The target, a DUF302 domain-containing protein from Enterobacterales: MQRFIKKGLILLVLYISATITGYAENNNADTMQKNFSAYNYPQTREHLINAINRNNLVLFGEFDHAKAAQSVQLSMPPTTVLVFGTPLAGTPLMLAHPDLALDLPFRVLISQQQDGRVLVSYHPMESLQVHGLDTASVNTLKKLEKLVQNAIR

The starting binder, an antibody Fv: VH: QVQLVQSGAEVKKPGASVKVSCKASGYTFTDHLLNWVRQATGQGLEWMGWMYPKSGQTGYAQKFQGRVTMTRNTSISTAYMELSSLRSEDTAVYYCARVYNPNGLGTDLALDVWGQGTTVTVSS VL: QSVLTQPPSVSAAPGQKVTISCSGSSSIIRDDYVYWYQQLPGTAPKLLIYSNNKRASGIPDRFSGSKSGTSATLGITGLQTGDEADYYCGTDGAISLFDIVFGGGTKLTVL

Predicted structure:
């Protein structure tokens, strides 16, 4: 009786440990990357747009949430999303992985915090590995993260 | 046989412009990025920029921004690099080179085919 | 100044092995493909190695590439006098999709 109880407890502990490790890895893959800008809100936006243009990327659009709120007589802190990339890189990836079209182009949030500092936030490109992208493709997409980080320093 | 053949040597005065041609054969010209690379005597390779023949899109190294123009004529499979406001420091051999992967992927930019080079001499 | 650092020269006798290093930041070497070029005197560069360790068409297997951490290495075994040349590493730019970065080059002398 005692030997079976001890063996069962060991197996249960190993099962629990494996489950916890799995959740931690998934949660890390889903976390948002957040970076404080060295600049104020309008300068941060300008630096990012300039970096996009200098690197021959396309700014597909901008979703200015504060302006949208104002249009219905609500207010919020300065908040916008820049949407950018290039079909030269994105099209081959989407031909190989059609569902990737939901997660491209790259989207970057610029938000002014209560203390006046500006955050630049995005979902890490590594999270797109769930589509079956190889490491080289993920590393190419991560250059967009490095472009953003460089522009706000 | 995949081949890039460049125009002949040029001698220019300071302040002039030069336009080097690069004719492609043996492959689908519009499928591969082209790069221009220069090399001064006794120096290393210096990347100048890329051009995508299908769309005509370009990207230039910061050092050459405002002085370089890269173009193509797809009907004759020919790329061009024009460098303006020449200085003596622009004296170099200029190469065109093809990215081996088709259709502009940014995952491996190895240059598998090079032109023979075009010597540009800038002197008074 | 190059972001990729190569030794300016290396030398070895015929039949021996030589290695040429290419060092850079982790964001360039670790994350991107490394390629190697041979430039014989008076000629255009020729692709030797692409995708870190794959030989270009027609390149003999005595040429090899490897990558570890922030460094890449070109290995040449069975050294021949015809291998005397300049050797360049290259990578993609750290923040651009299509920019190329070259190392400063290494002159190989076969003695």
């Amino acid at each position: 009786m005692q030997r079976f109880i001890k063996k069962g407890l060991i197996l249960l502990v190993l099962y629990i440990s494996a489950t916890i490790t799995g959740y931690a890895e998934n949660n890390n893959a889903d976390t948002m990357q957040k970076n404080f800008s060295a600049y104020n809100y309008p300068q941060t936006r300008e630096h990012l747009i300039n970096a996009i243009n200098r690197n021959n990327l396309v700014l597909f659009g901008e979703f200015d949430h504060a302006k949208a709120a104002q249009s219905v007589q609500l207010s919020m802190p300065p908040t916008t999303v820049l949407v950018f990339g290039t079909p030269l890189a994105g099209t081959p990836l989407m031909l190989a992985h059609p569902d990737l079209a939901l997660d491209l182009p790259f989207r970057v949030l610029i938000s002014q915090q209560q203390d006046g500092r500006v955050l630049v936030s995005y979902h890490p490109m590594e999270s797109l590995q769930v589509h079956g992208l190889d490491t080289a493709s993920v590393n190419t997409l991560k250059k967009l993260e490095k472009l953003v980080q460089n522009a706000i320093r | 046989q995949v081949q890039l053949v460049q125009s002949g040597a040029e001698v220019k005065k300071p302040g002039a412009s030069v336009k080097v041609s690069c004719k492609a054969s043996g492959y689908t010209f519009t499928d591969h990025l082209l790069n221009w690379v220069r090399q001064a005597t006794g120096q290393g390779l210096e990347w100048m920029g890329w051009m995508y023949p299908k769309s005509g899109q370009t990207g230039y190294a910061q050092k050459f921004q405002g002085r370089v123009t890269m173009t193509r004529n797809t009907s004759i499979s020919t790329a061009y690099m024009e460098l303006s406001s020449l200085r003596s420091e622009d004296t170099a051999v200029y190469y065109c080179a093809r990215v081996y992967n088709p259709n502009g992927l940014g995952t491996d930019l190895a240059l598998d085919v090079w032109g023979q080079g075009t010597t540009v001499t800038v002197s008074s | 100044q190059s972001v990729l650092t190569q030794p300016p020269s290396v030398s070895a006798a015929p039949g021996q092995k030589v290695t040429i290093s290419c060092s850079g930041s982790s964001s360039i070497i670790r994350d991107d493909y490394v390629y190697w070029y041979q430039q014989l005197p008076g000629t255009a560069p020729k692709l030797l190695i692409y995708s870190n360790n794959k030989r270009a068409s027609g390149i003999p297997d005595r040429f090899s590439g490897s990558k570890s951490g922030t460094s890449a290495t070109l290995g040449i075994t069975g050294l021949q006098t015809g291998d005397e040349a300049d050797y360049y590493c290259g990578t993609d730019g750290a923040i651009s999709l299509f920019d190329i970065v070259f190392g400063g080059g290494t002159k190989l002398t076969v003695l």

The site was mostly helical, with a nonpolar patch around target L88 and P92 and a stretch from A136 to L147 carrying two lysines, K143 and K146. All structures and binding outcomes here were computed, and none was measured experimentally. Numbering is sequential along each chain. Binder residues are marked heavy-chain or light-chain, and unmarked residues are the target's. Each mutant was built on and compared with the incumbent, the best design so far.

## Mutant 1

The heavy-chain mutations were L to F at position 33 and S to A at 55, neither site in steady contact. The light-chain mutations were I to D at 95, which had rested against K146 and L147, and S to R at 96, whose backbone had hydrogen-bonded to K143.

With these, the binder was expected to bind far less tightly. No reliable pose emerged, but charge beside nonpolar L147 may have been costly.

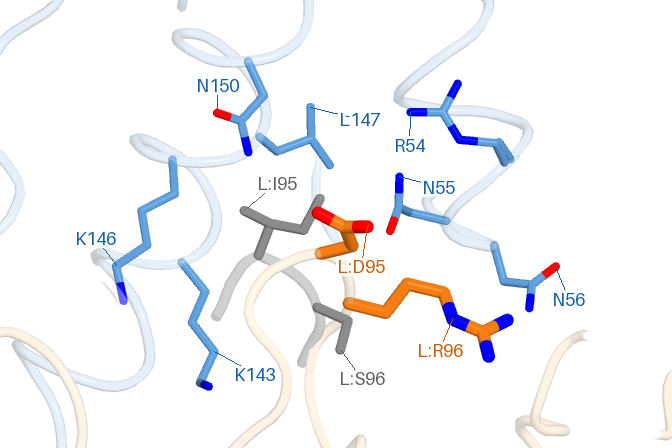
Light-chain I to D at 95 and S to R at 96 near K143, K146 and L147, with old side chains gray, new ones orange and target residues blue. In every panel, a dashed line is a polar contact in that particular model; the text follows the consensus of the predictions, so the two can differ.

## Mutant 2

Heavy-chain L to T at position 105 changed a contact with P92. Light-chain D to N at 32 neutralized a salt-bridge partner of K143, and I to D at 95 recurred.

I'd call this a heavy loser for predicted binding. It could not be placed confidently, perhaps because it surrendered both nonpolar surface and a charge pair.

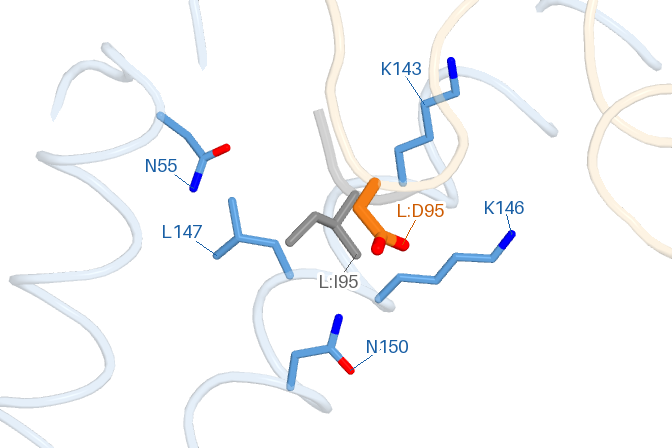
Light-chain I to D at 95, near K146 and L147.

## Mutant 3

All mutations were heavy-chain: K to R at position 54, without steady contact; L to Y at 105, against P92; and G to Y at 106, whose backbone had hydrogen-bonded to T140.

The modelled grip tightened greatly, and this mutant became the incumbent. Heavy-chain Y105 covered P92, L93 and A96, while heavy-chain Y106 grazed L88. Light-chain L97 gained L144 and light-chain F98 gained T86, though light-chain S96 lost its bond to K143. A broad ring on a nonpolar helix face plausibly helped, but no mutation was tested alone.

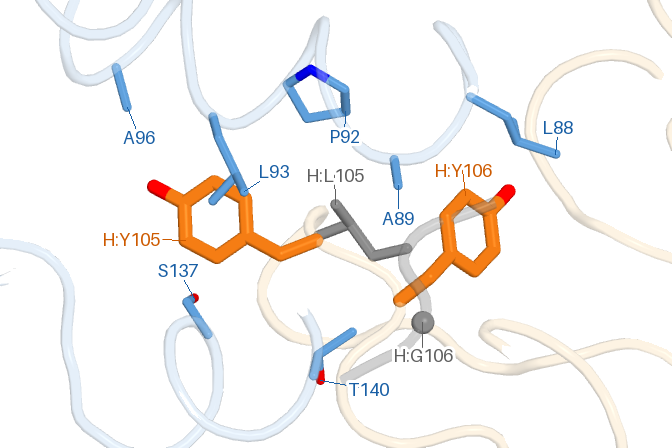
Heavy-chain L to Y at 105 and G to Y at 106, near L88, P92, L93 and A96.

## Mutant 4

Heavy-chain Y to F at position 52 altered a contact with L88, and G to F at 104 a faint one with P92. Light-chain F to W at 98 enlarged a ring lying on T86, L88 and A89.

Predicted affinity worsened sharply. Both swapped rings kept their partners, but heavy-chain Y105 shifted from L93 and A96 toward L88, suggesting that added bulk displaced the loop.

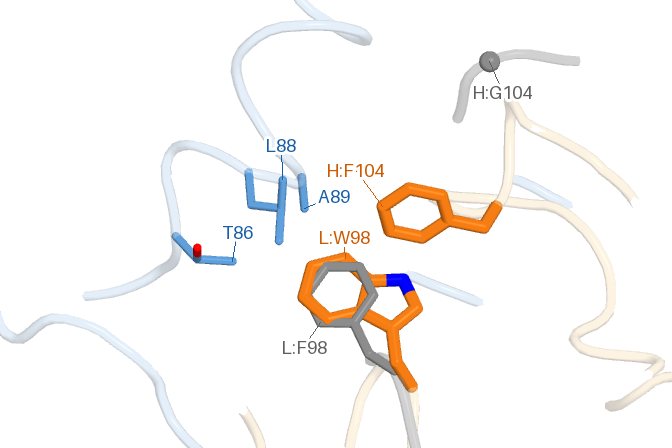
Light-chain F to W at 98 and heavy-chain G to F at 104, near T86, L88 and A89.

## Mutant 5

Heavy-chain L to F at position 33 and G to D at 59 changed residues skimming L88 and N56, respectively. Light-chain I to V at 95 shortened the side chain on K146 and L147.

The binder was expected to bind much less tightly. Without a dependable pose, the cause stayed unclear.

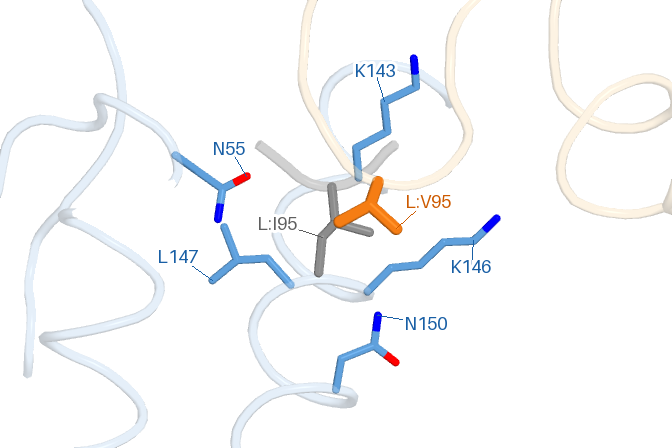
Light-chain I to V at 95, near K146 and L147.

## Mutant 6

Heavy-chain Y to L at position 106 and light-chain S to T at 27 changed residues grazing L88 and K146, respectively. Light-chain L to R at 97 replaced the partner of T140, K143 and L144, and F to M at 98 that of T86, L88 and A89.

I'd call this a loser for predicted binding. The binder sat differently: light-chain R97 made only a backbone hydrogen bond to K143, and light-chain M98 moved to N139. The original nonpolar pair probably helped anchor the pose.

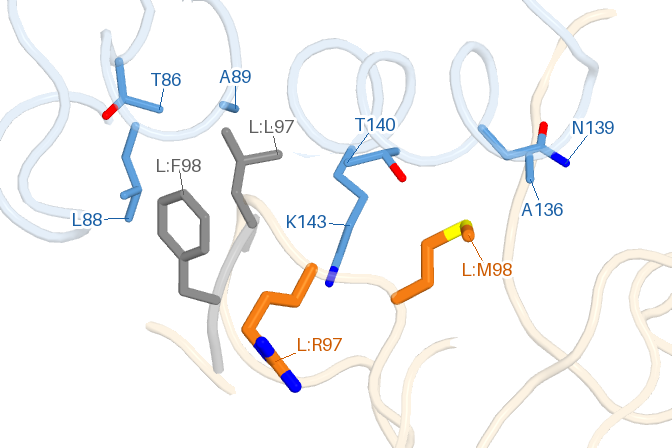
Light-chain L to R at 97 and F to M at 98, with L88, N139 and K143.

## Mutant 7

Heavy-chain T to N at position 58 and G to E at 59 changed residues brushing N56. Light-chain L to P at 97 and F to R at 98 replaced the pair on L144 and L88.

The computed grip loosened greatly, with no trustworthy pose. Proline may have distorted the loop, and arginine likely suited the nonpolar patch poorly.

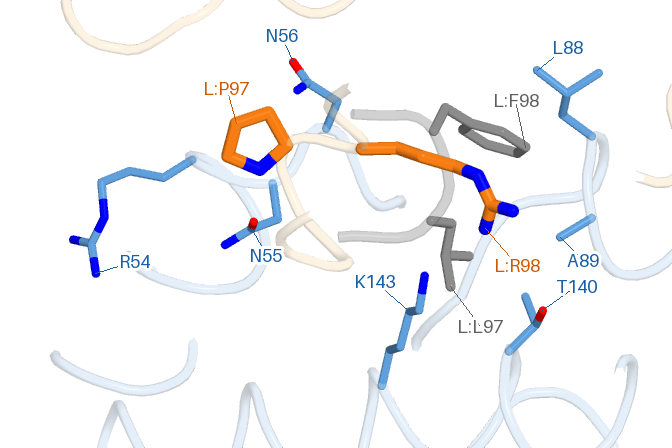
Light-chain L to P at 97 and F to R at 98, overlaid on the incumbent's pose near L88 and K143.

## Mutant 8

Heavy-chain G to L at position 59, beside N56, accompanied light-chain I to E at 95 and L to Y at 97, whose contacts had included L147 and L144, respectively.

Predicted affinity fell steeply, and placement was uncertain. Charge and extra bulk may have fitted badly against those leucines.

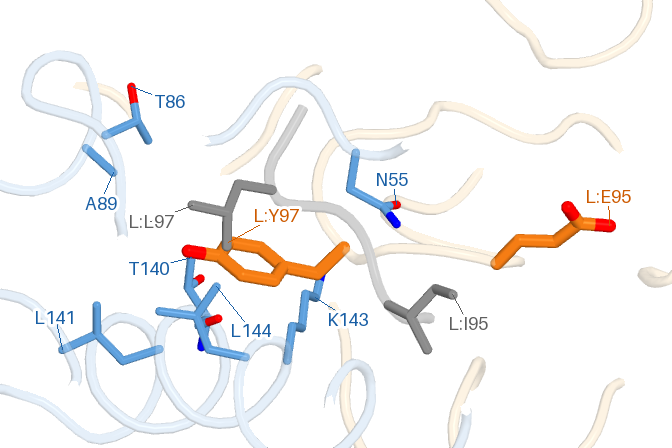
Light-chain I to E at 95 and L to Y at 97, overlaid on the incumbent's pose near K143 and L144.

## Mutant 9

Heavy-chain Y to I at position 105 removed the ring on P92, L93 and A96. The light-chain mutations were D to N at 31, partner of N139 and K146, plus D to W at 32 and G to Q at 93, both partners of K143.

Much weaker binding was expected. Heavy-chain I105 missed A96, and the mutated light-chain positions lost their salt bridges and backbone hydrogen bonds. Either loss could have mattered.

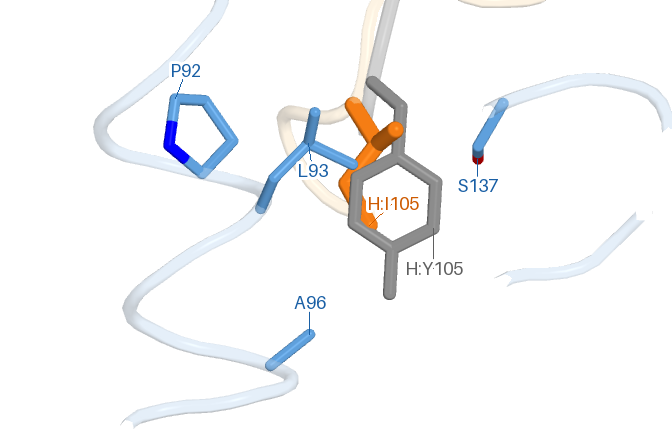
Heavy-chain Y to I at 105, near P92, L93 and A96.

## Mutant 10

Heavy-chain Y to F at position 52, on L88, came with T to N at 58, beside N56. Light-chain S to M at 27 and S to R at 96 replaced serines grazing K146, and N55 and K143, respectively.

I'd call this a loser for modelled binding. Light-chain R96 settled against N55, but light-chain M27 lacked steady contact and light-chain D31 lost its salt bridge. Poorer engagement of K146 may have contributed.

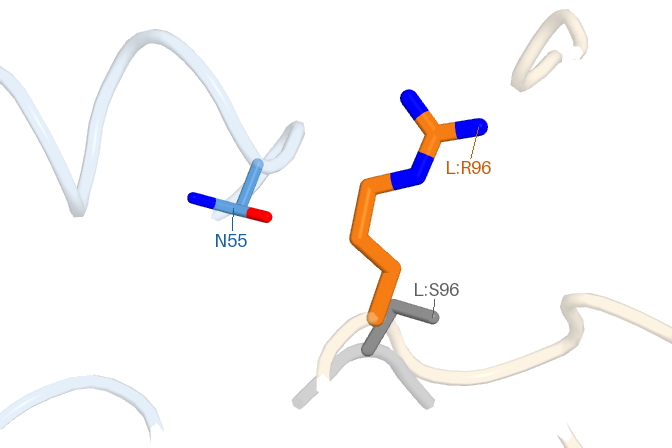
Light-chain S to R at 96, beside N55.

## Mutant 11

Heavy-chain T to S at position 58 and G to N at 59 lay beside N56. Light-chain G to W at 93 changed a backbone partner of K143, and I to Q at 95 the residue on K146 and L147.

The predicted grip loosened. Hydrogen bonds formed to N56 and N150, but light-chain Q95 left L147 and light-chain L97 left K143. New polar contacts apparently did not repay the lost packing.

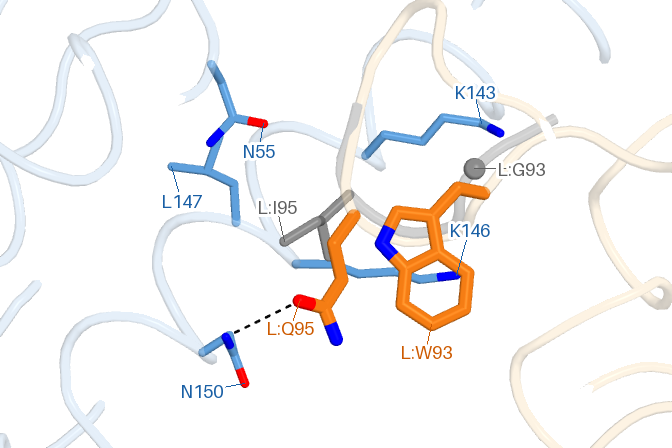
Light-chain I to Q at 95 and G to W at 93, near K143, L147 and N150.

## Mutant 12

Heavy-chain G to K at position 104 lay near P92. Light-chain A to T at 94 and S to A at 96 changed residues brushing K143, flanking I to V at 95, on K146 and L147.

Computed affinity worsened greatly. Contacts were largely preserved, and light-chain A96 even leaned on N55, so they did not explain the result.

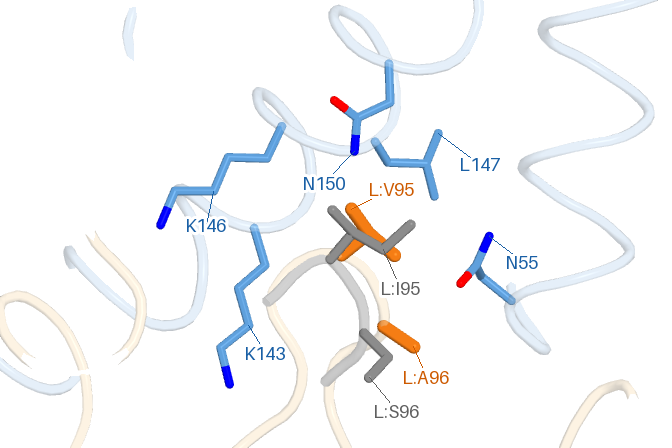
Light-chain I to V at 95 and S to A at 96, near N55, K146 and L147.

## Mutant 13

Heavy-chain W to R at position 50 replaced a ring on L88. Light-chain D to R at 31 and D to G at 32 removed acids paired with K146 and K143, while I to E at 95 changed the partner of L147.

The binder was expected to bind far less tightly, and no pose was convincing. Positive charge near lysines, and charges against leucines, were plausible causes.

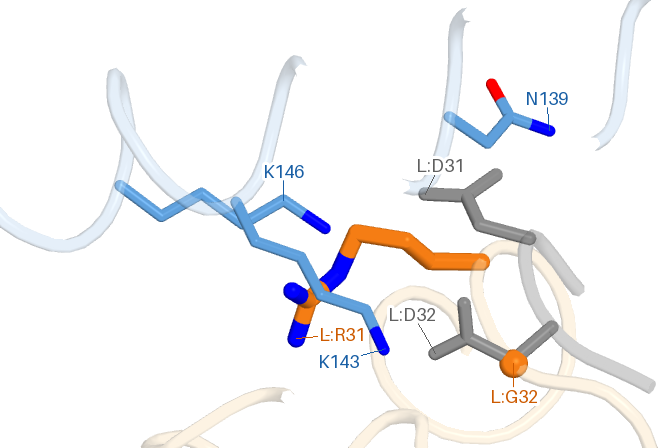
Light-chain D to R at 31 and D to G at 32, overlaid on the incumbent's pose near N139, K143 and K146.

## Mutant 14

Heavy-chain G to N at position 59, G to A at 104 and Y to Q at 106 altered faint contacts with N56, P92 and L88, respectively. Light-chain Y to F at 33 changed the ring on A136.

I'd call this a severe loser for predicted binding. No reliable pose was available to explain why.

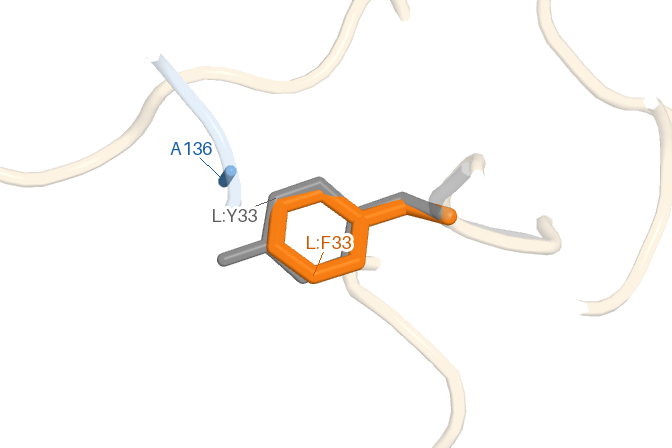
Light-chain Y to F at 33, overlaid on the incumbent's pose beside A136.

## Mutant 15

Heavy-chain G to S at position 59 and Y to S at 106 changed residues skimming N56 and L88. Light-chain A to D at 94 changed one skimming K143 and K146.

The modelled grip loosened greatly, leaving pose and cause unresolved. An added acid near the lysines evidently guaranteed nothing.

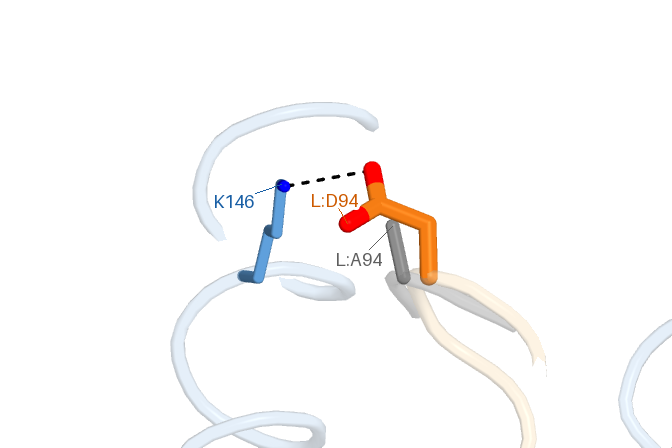
Light-chain A to D at 94, beside K146.

## Mutant 16

Heavy-chain Y to T at position 105 replaced the ring on P92, L93 and A96, and T to H at 107 the partner of A136 and S137. Light-chain A to Y at 94 and I to S at 95 lay by K146.

Predicted affinity dropped sharply. Light-chain Y94 reached K146 and N150, but light-chain S95 kept only L147, and heavy-chain T105 had no steady contact. The smaller side chains probably gave up too much packing.

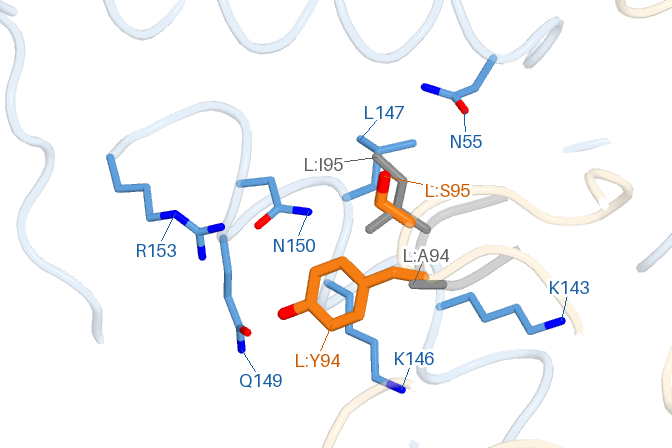
Light-chain A to Y at 94 and I to S at 95, near K146, L147 and N150.

## Mutant 17

Heavy-chain N to D at position 103 changed a residue without steady contact. The light-chain mutations were D to L at 32, salt-bridged to K143; G to D at 93, backbone-bonded to K143; and A to P at 94, grazing K143 and K146.

The binder was expected to bind more tightly, and became the incumbent. Light-chain L32 lay against K143, and light-chain D93 kept the backbone bond. Light-chain I95 gained N150, while light-chain S96 hydrogen-bonded to N55 and K143. Leucine may have suited the lysine's hydrocarbon stem while the new acid preserved nearby charge and proline steadied the loop, though none was isolated.

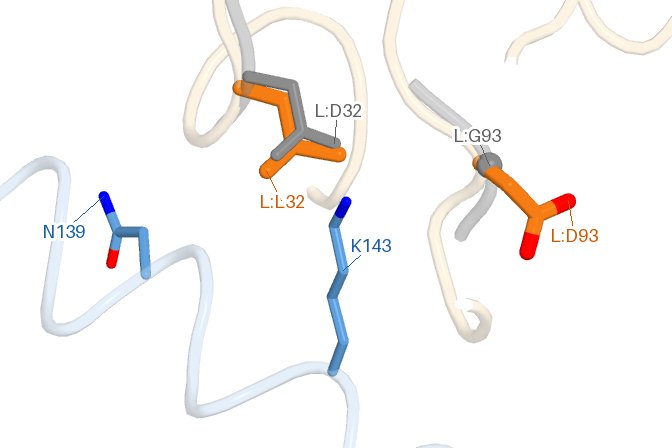
Light-chain D to L at 32 and G to D at 93, near N139 and K143.

## What the predictions favored

The best design carried the mutations of mutants 3 and 17 and was predicted to bind far better than the start: VH: QVQLVQSGAEVKKPGASVKVSCKASGYTFTDHLLNWVRQATGQGLEWMGWMYPRSGQTGYAQKFQGRVTMTRNTSISTAYMELSSLRSEDTAVYYCARVYNPDGYYTDLALDVWGQGTTVTVSS VL: QSVLTQPPSVSAAPGQKVTISCSGSSSIIRDLYVYWYQQLPGTAPKLLIYSNNKRASGIPDRFSGSKSGTSATLGITGLQTGDEADYYCGTDDPISLFDIVFGGGTKLTVL

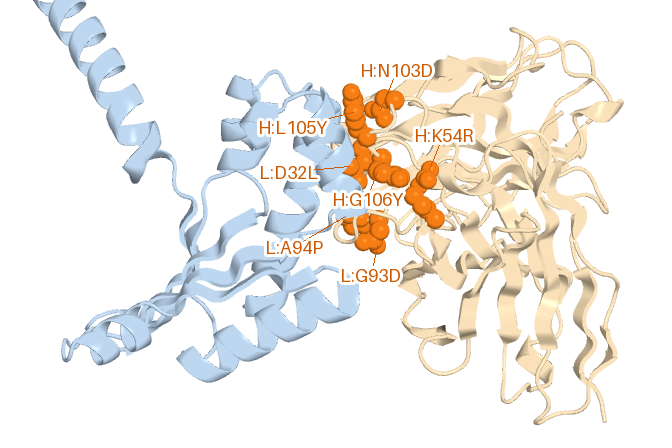
The final complex, with the target pale blue, the binder pale orange and side chains changed from the start as orange spheres.

The predictions favored aromatic rings on the nonpolar patch: heavy-chain Y105 across P92, L93 and A96, with heavy-chain W50, Y52 and Y106 and light-chain F98 around L88. They favored aliphatic light-chain I95 and L97 against L147 and L144, with light-chain Y33 and heavy-chain T107 covering A136. Around K143, the favored arrangement combined a salt bridge from light-chain D92, backbone hydrogen bonds from light-chain D93 and S96, and packing from light-chain L32, where an acid was not essential.

Because mutations came in groups, individual blame remained an inference. Still, the predictions argued against shrinking heavy-chain Y105, making light-chain I95 smaller or polar, replacing light-chain L97 or F98, and trading nonpolar packing for charges or peripheral hydrogen bonds.